# Side-chain swaps in a nanobody against a RelE/StbE toxin

The target was the type II toxin-antitoxin system mRNA interferase toxin, RelE/StbE family, from Roseateles aquatilis.

Target sequence: MPAPRSVEWEESAEDLLAEILWRIRCDNEIAAERLNDDILSKLSIAACFPALYRESRRIEGAREIVVRPNFFVVYQVMPATIRVIDVVHARRDWPNPPAPSH

Starting nanobody, numbered sequentially along the chain: QVQLQESGGGLVQAGGSLRLSCAASGRTSSIFSAGWFRQAPGTEREFVAAIIGRKGLTYYADSVKGRFTISIDKAKNTVYLQMNSLKPEDTAVYYCAAAESVRDLFHFDYWGQGTQVTVSS

Co-folded model of the target and the binder:
């Protein structure tokens, strides 16, 4: 069988995830580690089954992983990889979630 | 394989300063994140400071905030810990750790051998 796709990160998405995780870590290290493990586990699944997760309505050809009710990871399927392009942590601003910081 | 080597430890009087260095060598890519940890005898290893991501956001344990500063020189692949206003409670072996990606962020796959810092009263 061919090797599964590898996971790539856009620089901005990787930096944003690291910032979010370290802010959570300051309050609860176990919660931050579990969130990171869940994100990486779901990305590993997406690398094996790129069409498993829902399509994005915002970016054609992109897909979204719901990790928590208000926490999403957005990726694109590439020939040899899946590329994480955004991490969205929605606040309680219901008509418009906040834009990514960077 | 990345190898980390700490230096700059030693004996200092309370109120003094030391700067620790951590040089990365071997088959290196850019360091994504780095941290300093310490362990006194009979205790668990504790977090001291971290520098996270390409933006270089810094985080500190409460016990060292305002006294210690972490920094990185990416051209030299070297991480520093400036320790000011040292207290006897800061006495420990200090370890450098590094991660090359988000997947390594909480596990730090690369560790140094440690450098002893001793603060006399």
């Amino acid at each position: 069988m061919p090797a599964p796709r590898s996971v790539e990160w856009e620089e901005s998405a990787e930096d944003l995830l690291a910032e979010i995780l370290w802010r959570i870590r300051c309050d609860n290290e176990i919660a931050a580690e579990r969130l990171n493990d869940d994100i990486l586990s779901k990305l590993s699944i997406a690398a094996c089954f790129p069409a498993l997760y829902r399509e994005s309505r915002r970016i054609e050809g992109a897909r979204e992983i719901v990790v928590r009710p208000n926490f999403f990871v957005v990726y694109q399927v590439m020939p040899a990889t899946i590329r994480v392009i955004d991490v969205v942590h929605a606040r309680r601003d219901w008509p418009n979630p906040p834009a990514p910081s960077h | 394989q990345v190898q980390l080597q700490e230096s700059g430890g030693g004996l200092v009087q309370a109120g003094g300063s030391l700067r620790l260095s951590c040089a990365a060598s071997g088959r290196t890519s850019s360091i994504f994140s780095a941290g300093w940890f310490r362990q006194a005898p009979g205790t668990e290893r504790e977090f001291v400071a971290a520098i996270i991501g390409r933006k270089g956001l810094t985080y500190y344990a409460d016990s060292v905030k305002g006294r210690f500063t972490i920094s990185i020189d990416k051209a030299k692949n070297t991480v520093y810990l400036q320790m000011n206003s040292l207290k006897p409670e800061d006495t420990a072996v200090y370890y450098c750790a590094a991660a090359e990606s988000v997947r390594d962020l909480f596990h730090f796959d690369y560790w140094g051998q440690g450098t002893q810092v001793t603060v006399s009263s």

All structures and binding changes described here were predicted by computation, and none was measured.

## CDR3 and the surroundings of target W22

The first variant carried H107N in CDR3, where the binder's histidine had made a hydrogen bond to target E33. The sequence containing this swap was predicted to bind about as tightly as the starting design, which was retained. N107 only grazed E33, suggesting that the hydrogen bond added little in this setting.

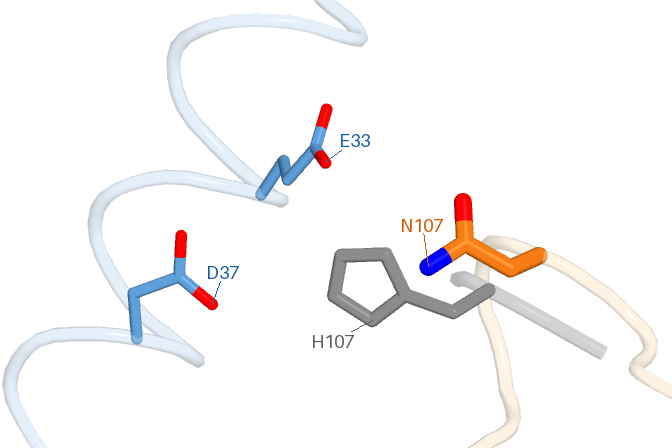
H107N is shown with the old side chain in gray, the new one in orange, and target E33 and D37 in blue. Only one of the repeated predictions is pictured each time, with dashes for its possible hydrogen bonds; some don't hold up in repeat predictions, and the text doesn't count them.

The next variant combined A34V, Y59F and R103A. Binder A34 had no consistent target contact, Y59 lay against target W22, and R103 rested on target L40. The binder with these swaps was expected to bind more avidly than the start and became the best design so far. V34 still made no lasting contact, F59 touched target R23 as well as W22, and A103 only brushed N36 and L40. The contact between the long arginine and L40 seemed dispensable, but no single swap could be credited.

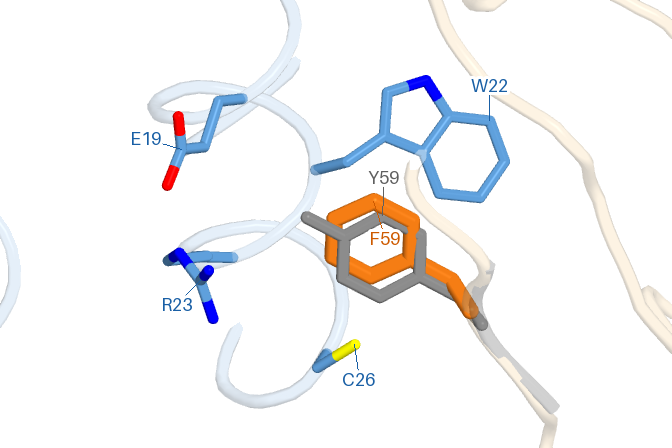
Y59F is shown with target E19, W22, R23 and C26.

A50V enlarged a CDR2 residue that sat against target W22. The computed verdict was essentially unchanged binding, and A50 stayed. V50 met the same tryptophan, so the site apparently had room for a slightly larger nonpolar group without rewarding it.

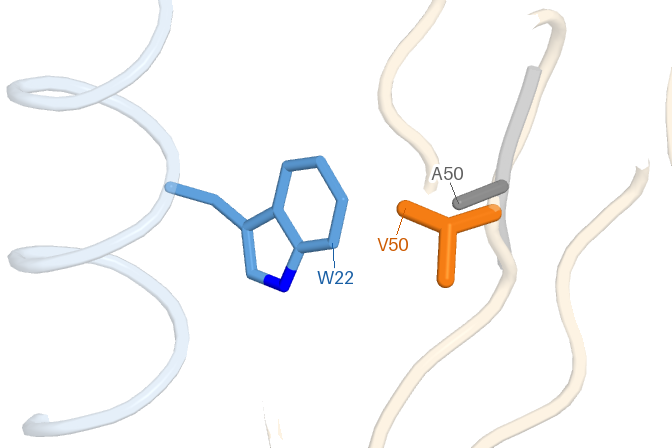
A50V is shown beside target W22.

F106H replaced a CDR3 phenylalanine that lay among target L21, R25, A32, E33 and N36. Relative to the best design so far, it was predicted to bind worse and was dropped. H106 kept only E33, although binder F59 gained target C26. The smaller, more polar ring probably made a poorer match for the leucine, the alanine and the carbon-rich stems of their polar neighbors.

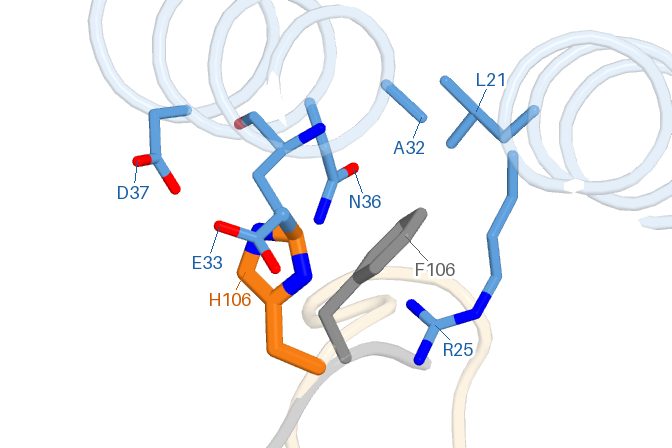
F106H is shown among target L21, R25, A32, E33, N36 and D37.

## The loops along the target helices

R54I, A103D and L105M were tried together. Binder R54 had formed salt bridges with target E11, E14 and D15, A103 had lightly touched N36 and L40, and L105 had nestled against A18, L21 and W22. The sequence containing these swaps bound more loosely in the prediction and was set aside. It could not be placed reliably on the target, so its contacts were unknown. Removing a positive charge and adding a negative one may have been costly near so acidic a surface.

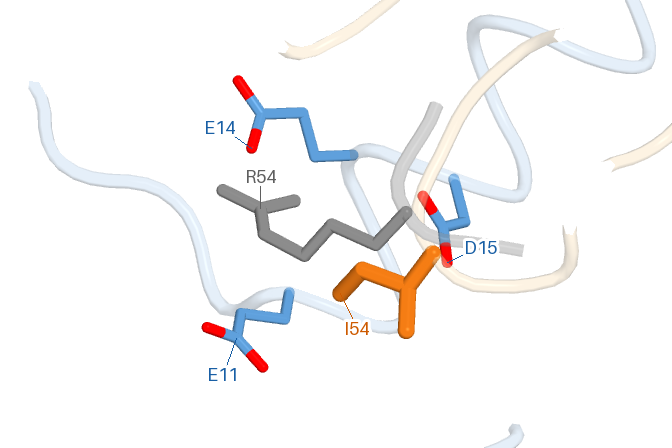
R54I is shown with target E11, E14 and D15.

Another variant combined I52T, F59R and F106Y. Binder I52 had touched target A18 and W22, F59 had covered W22 and R23, and F106 had occupied the patch around L21 and A32. This binder was expected to bind far less avidly than the best design so far and was not kept. No trustworthy arrangement of the complex emerged. Each swap made a nonpolar contact residue more polar, a plausible cause that could not be apportioned among them.

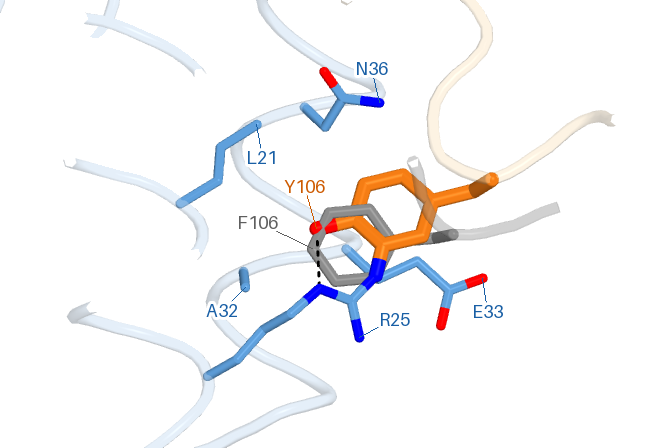
F106Y is shown with target L21, R25, A32, E33 and N36.

F32R, K55L and F108L changed one residue in each binding loop. Binder F32 had leaned on target E14 and A18, K55 had skimmed D15, and F108 had met W22. The predicted verdict was reduced binding, and the swaps were discarded. The modelled placement was too uncertain for contacts to explain the result, though the loss of nonpolar surface facing A18 and W22 may have contributed.

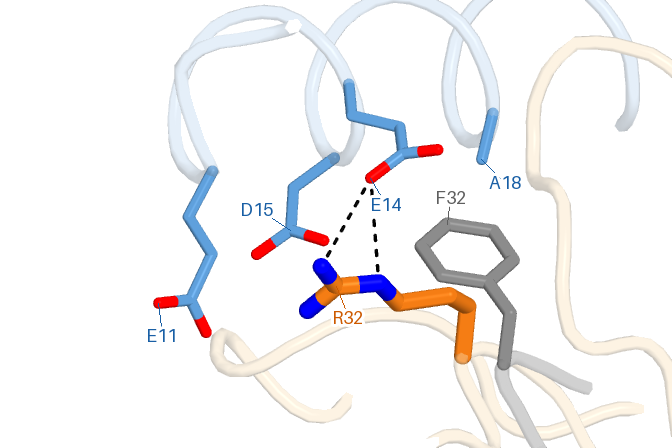
F32R is shown with target E11, E14, D15 and A18.

F32L, made alone, put leucine in place of the CDR1 ring that rested on target E14 and A18. Relative to the best design so far, this variant was predicted to bind far better, and it took over that role. L32 kept both contacts. Elsewhere, binder S33 gained a hydrogen bond to target W22, framework residue F47 reached C26, and I52 reached E19, while R54 lost its salt bridge to E14 and its backbone hydrogen bond to D15. The smaller side chain probably let the nanobody settle more snugly around W22.

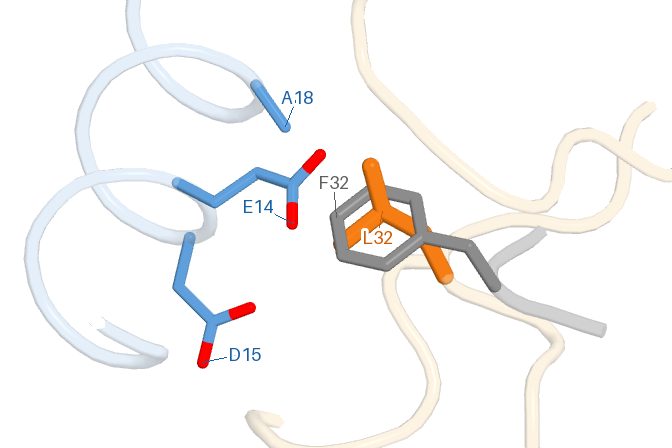
F32L is shown with target E14, D15 and A18.

## The CDR2 and CDR3 contact surfaces

F106I replaced the binder ring that now spanned target L21, R25, E29, A32, E33 and N36. The sequence containing it was predicted to bind far more loosely, so F106 stayed. I106 held only A32, E33 and N36. Binder L32 also lost target A18, S33 lost its bond to W22, and F47 lost C26, while R54 recovered its earlier bonds and F59 reached C26. Being nonpolar was apparently not enough, as the shorter, branched side chain lacked the ring's reach.

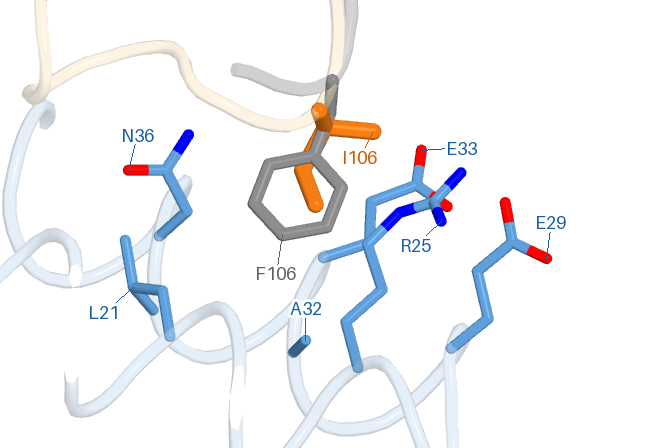
F106I is shown among target L21, R25, E29, A32, E33 and N36.

L57S, F59Y and H107N came next. Binder L57 had touched target E19, F59 had lain across E19, W22 and R23, and H107 had hydrogen-bonded to E33. The binder with these swaps was expected to bind far less avidly than the best design so far and was dropped. S57 formed a hydrogen bond to E19 and Y59 formed one to its backbone, while N107 made no stable contact. Binder S33, F47 and K55 lost their contacts with target W22, C26 and D15, respectively. The new bonds perhaps failed to repay the cost of taking polar groups out of water. H107N had been neutral earlier, which pointed tentatively to the CDR2 swaps.

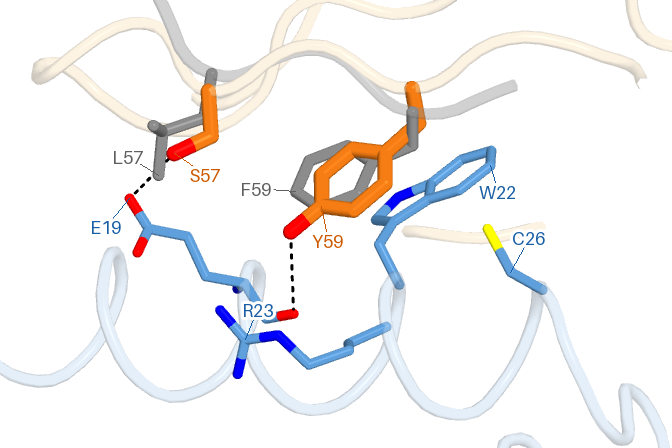
F59Y and L57S are shown with target E19, W22, R23 and C26.

I52Y, F59Y and V102P were then combined. Binder I52 had touched target A18, E19 and W22, and F59 had touched E19, W22 and R23. V102 had sat against W9, E14, L17 and A18, with backbone hydrogen bonds to E14 and N36. The computed verdict was greatly reduced binding, and none of the swaps was kept. The nanobody shifted, with Y52 bonding to target D15 and Y59 lying against W22 and R25. P102 retained W9 and E14 but neither backbone bond. Proline lacks an amide hydrogen and restricts the backbone, which might explain that loss, although the bulk of Y52 could also have moved the binder.

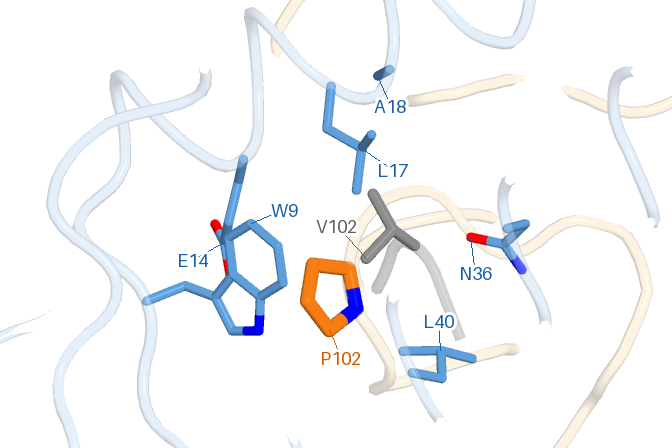
V102P is shown with target W9, E14, L17, A18, N36 and L40.

F106R put a charged side chain where the binder's ring had covered target L21, R25, E29, A32, E33 and N36. Relative to the best design so far, it was predicted to bind far worse and was rejected. R106 formed salt bridges with target E33 and D37 but gave up the rest of the patch, and binder L32, S33 and F47 lost contacts as they had with F106I. Taken with the histidine and isoleucine results, this suggested a need for a broad, nonpolar ring that charge pairing could not meet.

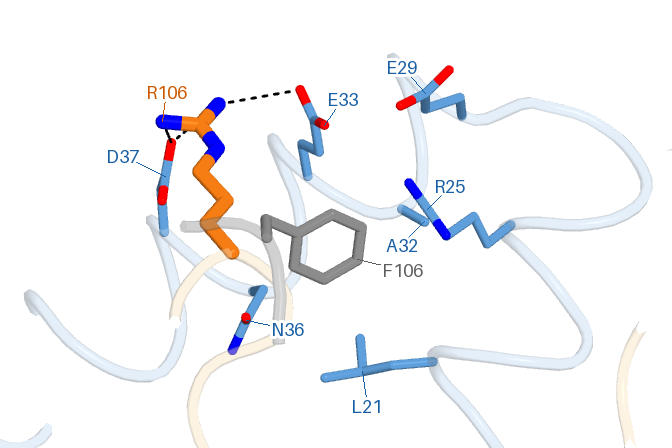
F106R is shown with target L21, R25, E29, A32, E33, N36 and D37.

G53V added a side chain at a CDR2 position that had no persistent target contact. The sequence containing it was predicted to bind more tightly and became the best design so far. V53 made no persistent contact either, so the contacts did not explain the gain. One possibility was that replacing a flexible glycine steadied the loop between binder I52 and R54.

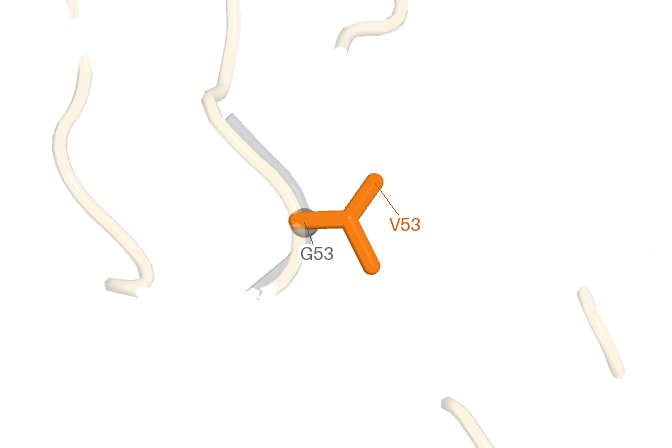
G53V is shown with no target residue near enough to be drawn.

I52V, R54D and L105A were made together. Binder I52 had touched target A18, E19 and W22, R54 had paired with E11 and D15, and L105 had fitted against A18, L21 and W22 with a backbone hydrogen bond to R25. This binder was expected to bind far less avidly than the best design so far and was discarded. Its position on the target remained unresolved. Aspartate would probably be repelled by the acidic patch, and the other swaps trimmed nonpolar side chains near W22, but these effects could not be separated.

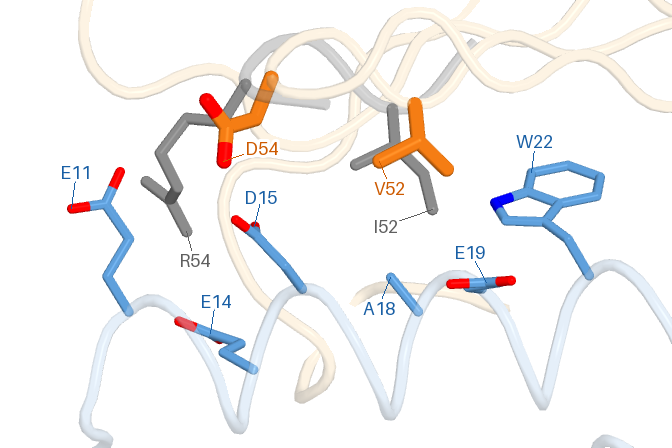
R54D and I52V are shown with target E11, E14, D15, A18, E19 and W22.

## Around target W22 and L40

S33G removed the CDR1 hydroxyl at a position that had hydrogen-bonded to target W22. The predicted verdict was reduced binding, so S33 stayed. G33 had no regular target contact, binder I52 lost W22, and F106 lost E29. Serine probably helped hold the loops against the tryptophan, through its bond or by being less flexible than glycine.

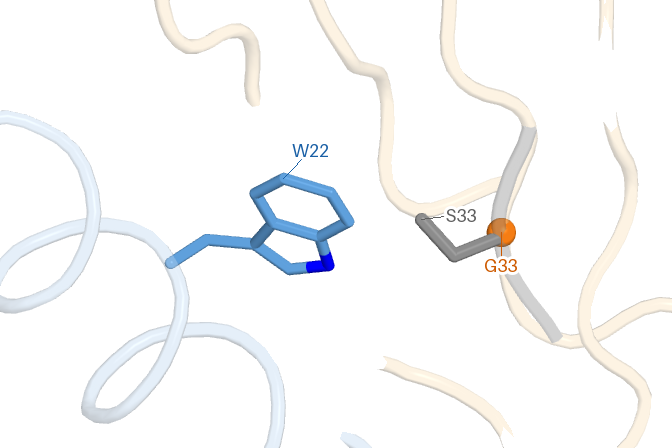
S33G is shown beside target W22.

A103S added a hydroxyl to a CDR3 residue that had only grazed target L40. Relative to the best design so far, it was predicted to bind about the same, and A103 was retained. S103 made glancing contact with N36 and L40, consistent with an edge position that contributed little.

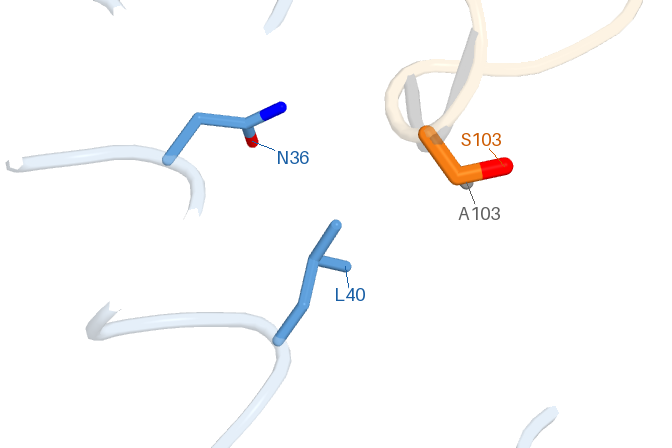
A103S is shown with target N36 and L40.

L105Y replaced the binder leucine that lay against target A18, L21 and W22 and made a backbone hydrogen bond to R25. The sequence containing it was predicted to bind far more loosely and was not kept. Y105 gained hydrogen bonds to W22 and held L21 and R25, but lost A18. Nearby, binder V102 no longer rested on target E14, F106 lost E29, and H107 lost its bond to E33. The larger side chain probably pushed the rest of CDR3 out of place.

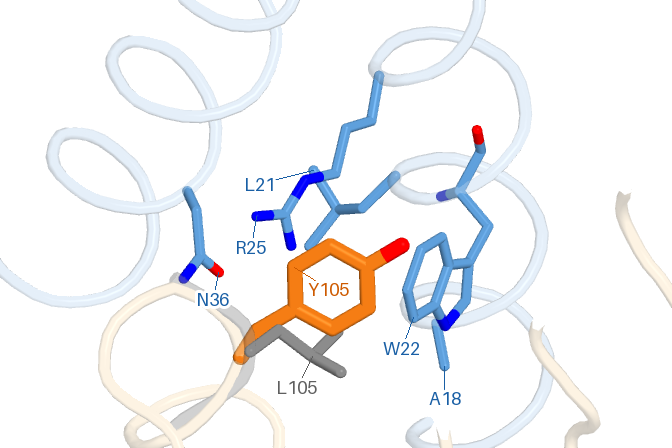
L105Y is shown with target A18, L21, W22, R25 and N36.

## The whole interface

The best design overall carried F32L, A34V, G53V, Y59F and R103A. It was predicted to bind far better than the start, and its interface was modelled with confidence.

Final sequence: QVQLQESGGGLVQAGGSLRLSCAASGRTSSILSVGWFRQAPGTEREFVAAIIVRKGLTFYADSVKGRFTISIDKAKNTVYLQMNSLKPEDTAVYYCAAAESVADLFHFDYWGQGTQVTVSS

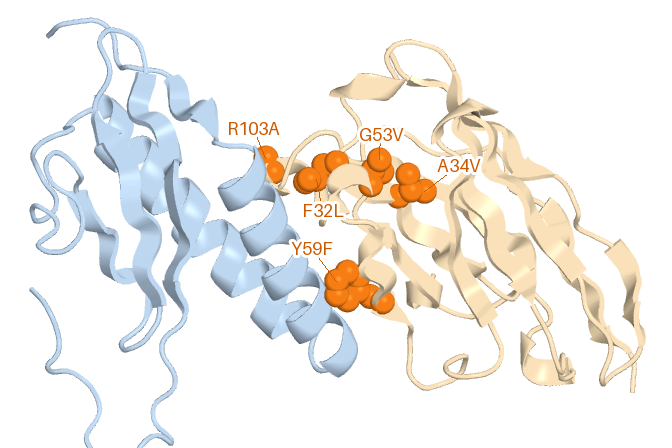
The final complex is shown with the target in pale blue, the binder in pale orange, and the side chains that differ from the start as orange spheres.

The predictions favored a close, mostly nonpolar fit around target A18, L21 and W22, supplied by binder F47, A50, I52, F59, L105 and F108, with S33 hydrogen-bonding to the tryptophan. Size mattered, as leucine did far better than phenylalanine at binder position 32 and far better than tyrosine at 105. Position 106 favored phenylalanine over histidine, isoleucine and arginine for spanning the patch around target L21 and A32. Valine was preferred to glycine at binder position 53 despite making no steady contact, while positions 50, 103 and 107 tolerated the modest single swaps tried.

The favored design also kept a positive R54 facing target E11 and D15, and V102 with its backbone hydrogen bonds, though those positions were changed only alongside others. The predictions argued against stripping the side chain from binder S33, crowding position 105, or trading nonpolar coverage for extra hydrogen bonds and salt bridges.